The target was a poly(3-hydroxyalkanoate) depolymerase from Chitinophaga solisilvae, possibly a single domain of it. The site was a mostly helical surface beside an acidic loop, and the binder was a 121-residue nanobody.

Target sequence: MKSEIIHLITQILIEIIPDLADADIDPNESFVKLGANSVDRGELIALTIERLDLNIFPTELASAQTVNELADLIEEKG

Starting design: QVQLVESGGGLVQAGGSLRLSCAASGFTSEFWTMYWYRQAPGKEREWVAAISTSFGSTRYADSVKGRFTISRDNAKNTVYLQMNSLKPEDTAVYYCNVNILTPSNRQRSYWGQGTQVTVSA

Modelled complex:
Amino acid sequence: MKSEIIHLITQILIEIIPDLADADIDPNESFVKLGANSVDRGELIALTIERLDLNIFPTELASAQTVNELADLIEEKG
Amino acid sequence: QVQLVESGGGLVQAGGSLRLSCAASGFTSEFWTMYWYRQAPGKEREWVAAISTSFGSTRYADSVKGRFTISRDNAKNTVYLQMNSLKPEDTAVYYCNVNILTPSNRQRSYWGQGTQVTVSA
Repeated sequence: MKSEIIHLITQILIEIIPDLADADIDPNESFVKLGANSVDRGELIALTIERLDLNIFPTELASAQTVNELADLIEEKG
Repeated sequence: QVQLVESGGGLVQAGGSLRLSCAASGFTSEFWTMYWYRQAPGKEREWVAAISTSFGSTRYADSVKGRFTISRDNAKNTVYLQMNSLKPEDTAVYYCNVNILTPSNRQRSYWGQGTQVTVSA
């Protein structure tokens, strides 16, 4: 389950930031270092909630700084 | 070790159809997403369609929605792009790209060499 969530988050991030399509993405790398600004991170969270059909508020995920942390929060709260 | 082989490109008249294939080998991950991208001469590479192993799982760029269909054959690790109602604007080199999840949860990206699609008026 977590690995599948990590994969989804990473694919959404690539859709938001197309330059990452050529990258080897470490799930522990910070979103900021991957090139995601605050708008990108908000979009990532919103699309992740939508595609997983989660019943949680985006603010519940706002503390995540990495793909791995976001996946952890999703498993905890979803 | 990971290999992607595209096929199915060619010359077709506007309004016609082509089916592209991307055969992938050399990985065993349960979790992967295959993309089709395209690049016309003098333009930036653009995303066209995606299919993922999970989460309900096809997506299309607005410019091709309703005309192109992405599908997969799970038994063969092969992905298809059915392109209908082709327009001259669809002329490009089409690339397949796979993003796989490794056992350590890293994403790895691999690209094919591309197949030319030319749509004549």

All structures and binding outcomes were computed predictions, not measurements. Numbering is sequential along each chain. Each round modified the best design so far, called the template.

Initially, binder CDR1 and CDR2 lay along the helix spanning target S3 to E15. CDR3 touched both that helix and target A21 to D26, while framework R45 and W111 met target D22.

## Round 1

F31T with W32T was evaluated for binding, and the prediction was strongly unfavorable. Binder F31 had rested against target S3, E4 and H7, while binder W32 grazed H7. The variant could not be placed reliably, perhaps because threonines covered too little of the helix.

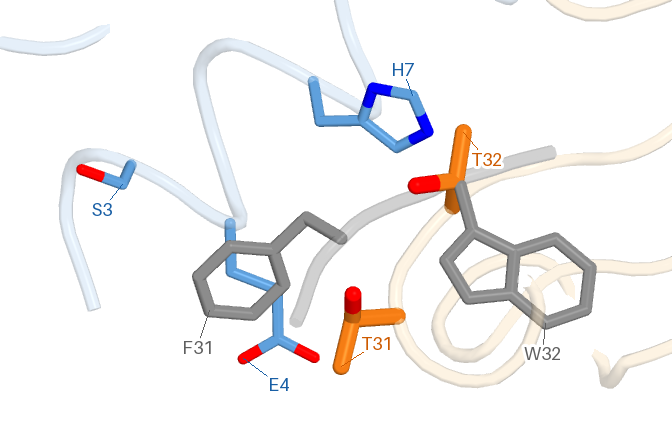
F31T and W32T laid onto the template's pose, with old side chains gray, new ones orange and target S3, E4 and H7 blue. Throughout, dashed lines are the polar contacts of just the one model drawn; only those that persist from model to model count as bonds in the text.

## Round 2

Modelling S52V with R106E suggested much poorer binding. Binder S52 had skimmed target H7, and binder R106 had formed salt bridges with target D24 and D26. No dependable pose emerged, but these aspartates would plausibly repel glutamate.

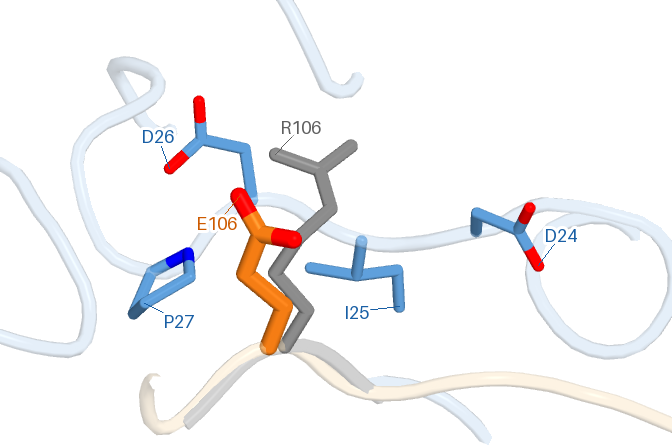
R106E beside target D24 to P27.

## Round 3

With N99H and R108L, the binder was predicted to bind much more tightly and became the template. Where asparagine had made only marginal contact, binder H99 packed against target I14 and A21 and hydrogen-bonded to Q11 and the A21 backbone. Binder L108 still leaned on target D24, without arginine's salt bridge. Better filling between helix and loop may have helped, although neither substitution was tested alone.

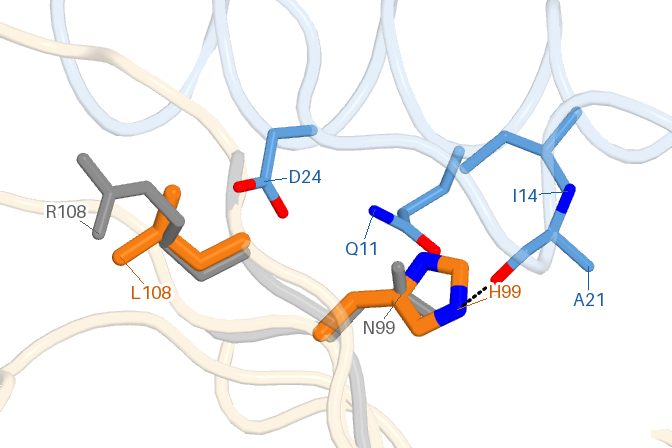
N99H and R108L with target Q11, I14, A21 and D24.

## Round 4

R106K with Q107Y was assessed, and the predicted effect on binding was strongly unfavorable. Binder K106 kept the positive charge but lost the salt bridge to target D26. Binder Y107 preserved glutamine's hydrogen bonds to target H7 and the I25 backbone and added packing. This hinted that arginine's reach mattered more than the extra contact.

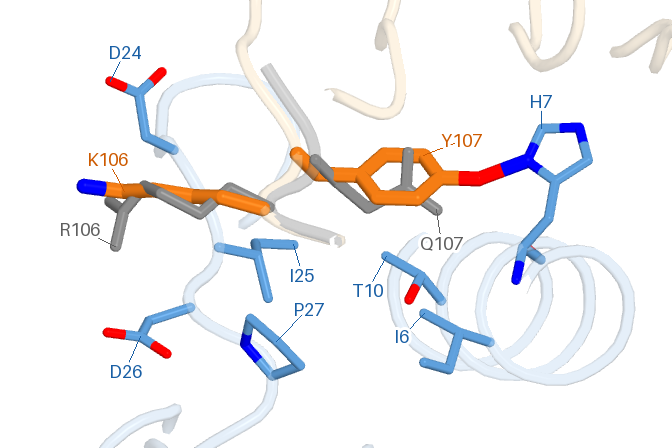
Q107Y and R106K with target H7, T10, I25 and D26.

## Round 5

Calculations on N97Y with R106Y suggested far poorer binding. Binder N97 had scarcely reached target A21, and tyrosine at binder position 106 could not form a salt bridge with target D26. Crowding or lost charge pairing was possible, but no trustworthy pose distinguished them.

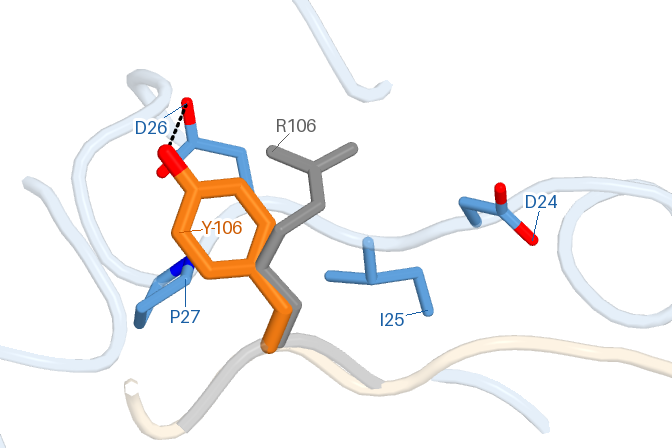
R106Y beside target D24 to P27.

## Round 6

With W32Y and Y35R, the binder was expected to bind far less tightly. Binder W32 had brushed target H7, and binder Y35 had hydrogen-bonded to target Q11. The variant's placement was uncertain; arginine may have been difficult to bury against the helix.

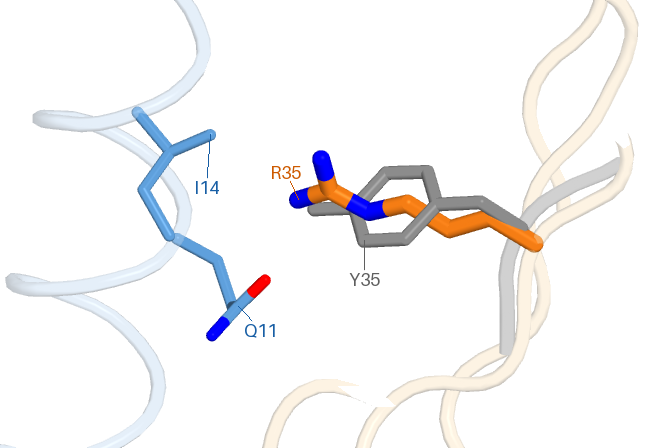
Y35R overlaid on the template's pose, near target Q11 and I14.

## Round 7

F31Y with Q107V was evaluated, and the binding prediction was favorable, so both were carried forward. Binder Y31 kept the packing against target S3, E4 and H7. Binder V107 gave up a hydrogen bond to target H7 but retained contact with T10 and backbone pairing with I25, an arrangement that may suit a β-branched residue. Elsewhere, binder Y35 gained packing against target I14, and binder S57 a hydrogen bond to target Q11.

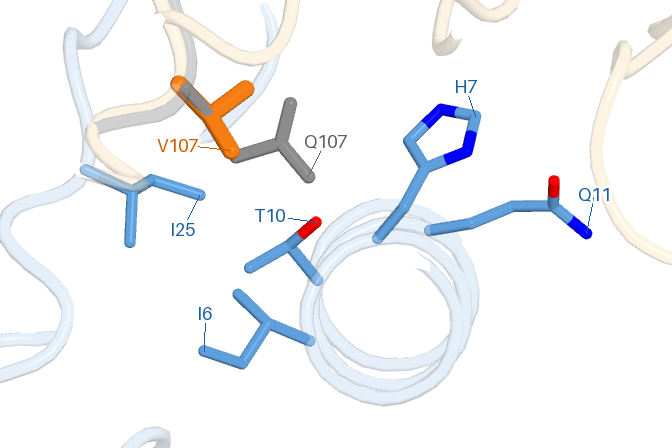
Q107V among target I6, H7, T10, Q11 and I25.

## Round 8

Modelling Y31R with R106H pointed to much weaker binding. The pair removed the ring lying on target S3, E4 and H7 and the arginine paired with target D26. Either loss could explain why no convincing complex emerged.

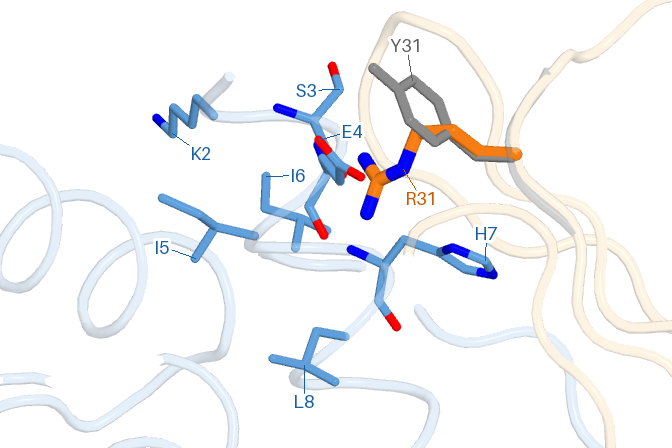
Y31R superimposed on the template's pose, with target K2 to L8.

## Round 9

With Y31F and S57T, the binder was predicted to bind about as tightly, and the template was retained. Binder F31 covered the same residues as tyrosine, while binder T57 lost serine's hydrogen bond to target Q11. Neither that bond nor the tyrosine hydroxyl seemed essential.

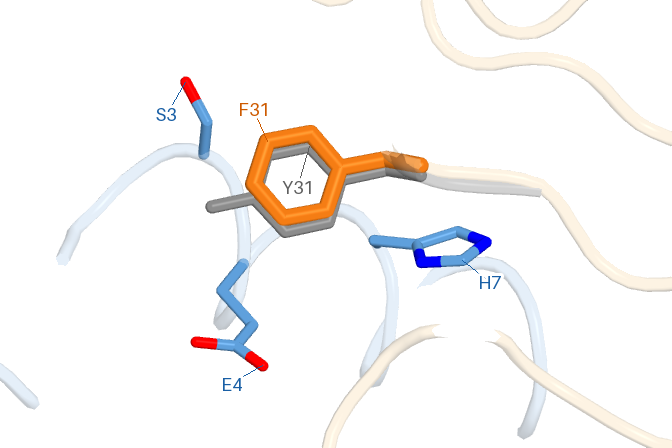
Y31F against target S3, E4 and H7.

## Round 10

F55S with L101Y was assessed for binding, and the computed verdict was strongly unfavorable. Binder F55 had nestled against target E4, L8 and L52, and binder L101 against target S3. The pose was unresolved, but serine probably left the leucine patch uncovered, and tyrosine may have fitted poorly.

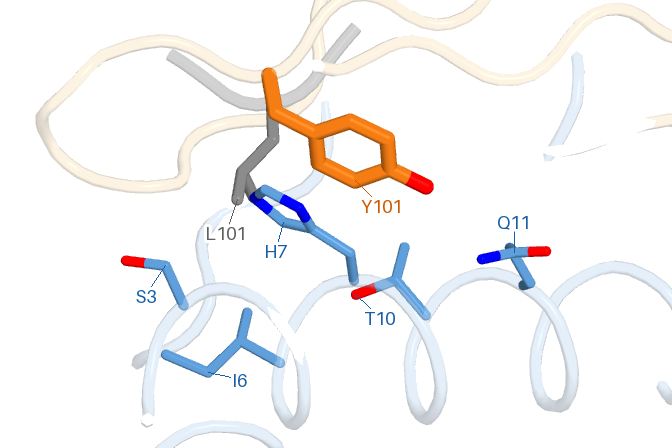
L101Y near target S3, I6, H7, T10 and Q11.

## Round 11

Calculations on H99N with P103S suggested poorer binding. Binder N99 only grazed target I14, losing histidine's packing and its hydrogen bond to the target A21 backbone. Binder position 103 made no consistent contact either way, so histidine's removal was the likelier cause, although proline may have stiffened CDR3.

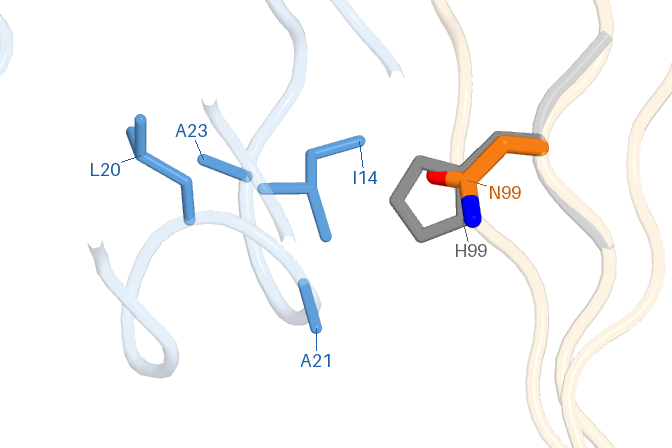
H99N with target I14, L20, A21 and A23.

## Round 12

With W32Y and L108W, the binder was predicted to bind less tightly. Both binder positions behaved as before, 32 skimming target H7 and 108 resting on target D24, so local contacts offered no explanation. Elsewhere, binder Y35 and S57 lost contacts with target I14 and Q11, respectively.

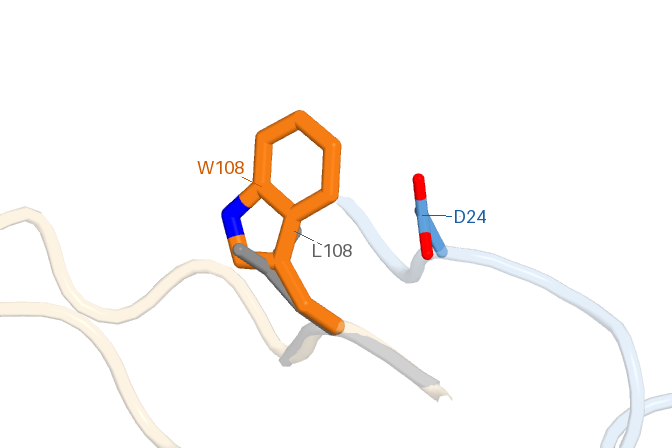
L108W against target D24.

## Round 13

V107N with S109T was evaluated, and the binding prediction was strongly unfavorable. Binder V107 had paired with the target I25 backbone, while binder S109 hydrogen-bonded to target A21 and D24. No reliable pose was found. Asparagine may have disfavored the pairing, or threonine's methyl may have crowded the loop.

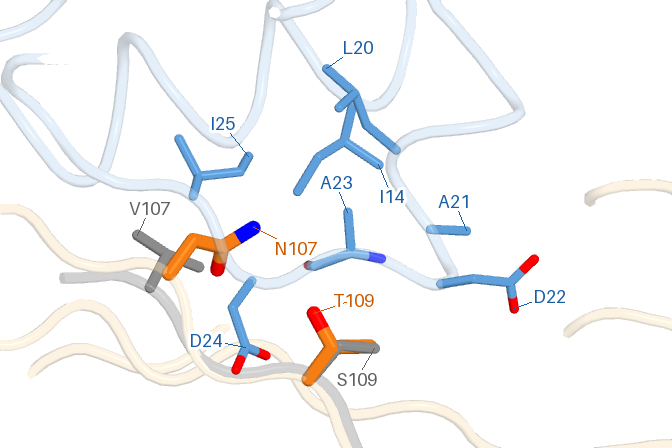
V107N and S109T laid onto the template's pose, with target I14 and L20 to I25.

## Round 14

Modelling Y35W with H99W suggested much poorer binding. Both tryptophans packed along the helix, including target Q11 and I14, but binder position 99 released target A21, and binder S109 lost its backbone hydrogen bond to target D24. The larger rings apparently gained helix contact at the loop's expense.

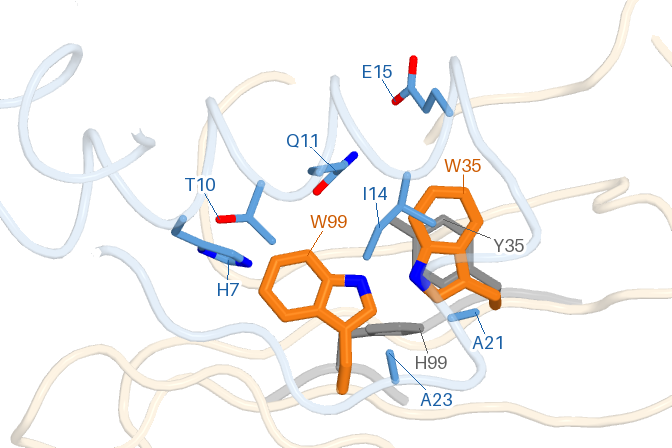
H99W and Y35W with target H7, T10, Q11, I14, E15 and A21.

## Round 15

With S52G and F55R, the binder was expected to bind far less tightly. Glycine removed the hydroxyl that had bonded to target Q11, and arginine replaced the ring covering target L8 and L52. The variant had no well-defined placement, possibly because a charge suited those leucines poorly.

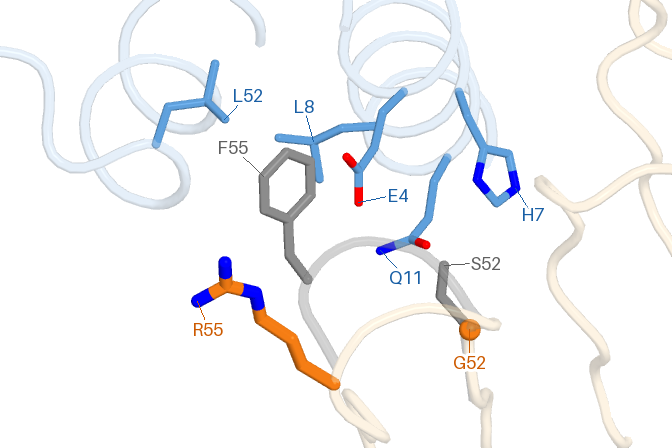
F55R and S52G overlaid on the template's pose, with target E4, H7, L8, Q11 and L52.

## Round 16

M34L with L101Q was assessed, and the predicted effect on binding was favorable, making this the template. Binder L101 had leaned on target S3, whereas glutamine hydrogen-bonded to the target backbone at S3 and H7 and packed against H7. Binder Y35 also gained hydrogen bonds to target E15 and the Q11 backbone. The amide plausibly helped, though binder position 34, without steady target contact before or after, could have acted indirectly.

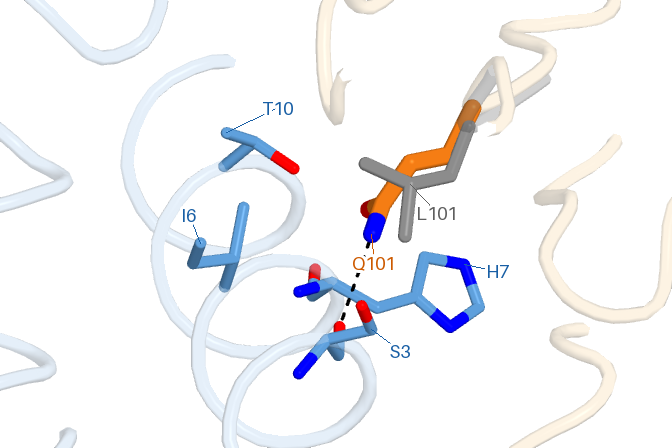
L101Q beside target S3, I6, H7 and T10.

## Round 17

Calculations on Q101Y with R106K indicated much weaker binding. Binder Y101 lay against target H7 and T10 without glutamine's hydrogen bonds, and binder K106 touched target D26 and P27 without a salt bridge. Binder Y31 also lost contact with target S3 and E4. The new packing seemingly could not replace these interactions.

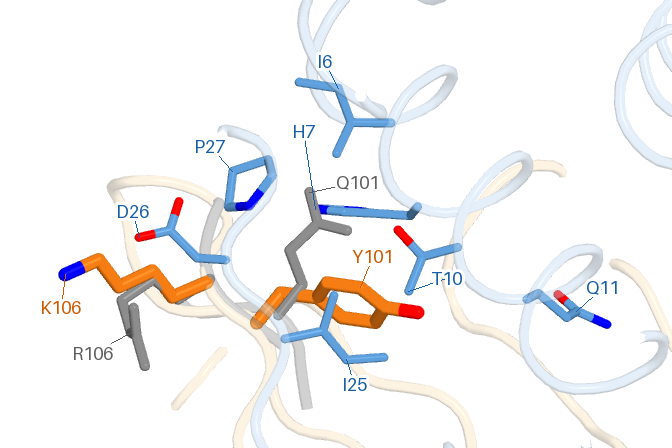
Q101Y and R106K with target H7, T10, D26 and P27.

## Round 18

With Y31R and R59Y, the binder was predicted to bind far less tightly. The pair removed the ring on target S3, E4 and H7 and the salt bridge from binder R59 to target E15. The pose was uncertain, but these losses may have outweighed any relief of repulsion from target R51.

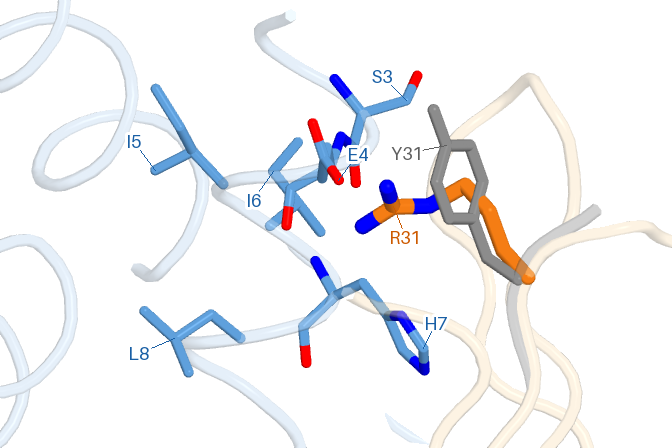
Y31R superimposed on the template's pose, with target S3 to L8.

## Final design

The best design came from round 16 and carried F31Y, M34L, N99H, L101Q, Q107V and R108L. Its interface was modelled with confidence, and its predicted binding was far better than the starting design's.

Final sequence: QVQLVESGGGLVQAGGSLRLSCAASGFTSEYWTLYWYRQAPGKEREWVAAISTSFGSTRYADSVKGRFTISRDNAKNTVYLQMNSLKPEDTAVYYCNVHIQTPSNRVLSYWGQGTQVTVSA

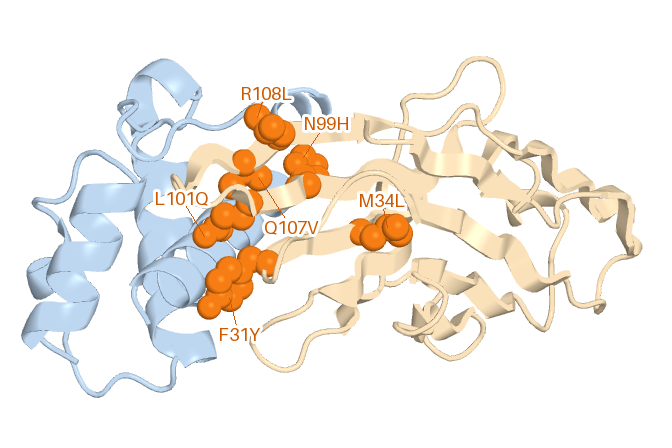
The final complex, with the target pale blue, the binder pale orange and side chains differing from the start as orange spheres.

## What the predictions favored

Along the helix, the predictions favored phenylalanine or tyrosine at binder position 31 over target S3, E4 and H7, and phenylalanine at binder position 55 over target L8 and L52. Binder Q101 supplied an amide for the helix backbone, while binder T33, Y35, S52 and R59 provided polar partners for target Q11 and E15.

Toward the acidic loop, they favored a compact ring, binder H99, between target I14 and A21, and arginine at binder position 106 for target D26. The small binder residues V107 and S109 held the loop through hydrogen bonds involving backbone atoms, and leucine sufficed at binder position 108.

Because substitutions came in pairs, these individual preferences remained inferences. The predictions disfavored designs that lost the rings at binder positions 31 or 55, replaced binder R106 even with lysine, or placed tryptophan at 35 and 99 or tyrosine at 101.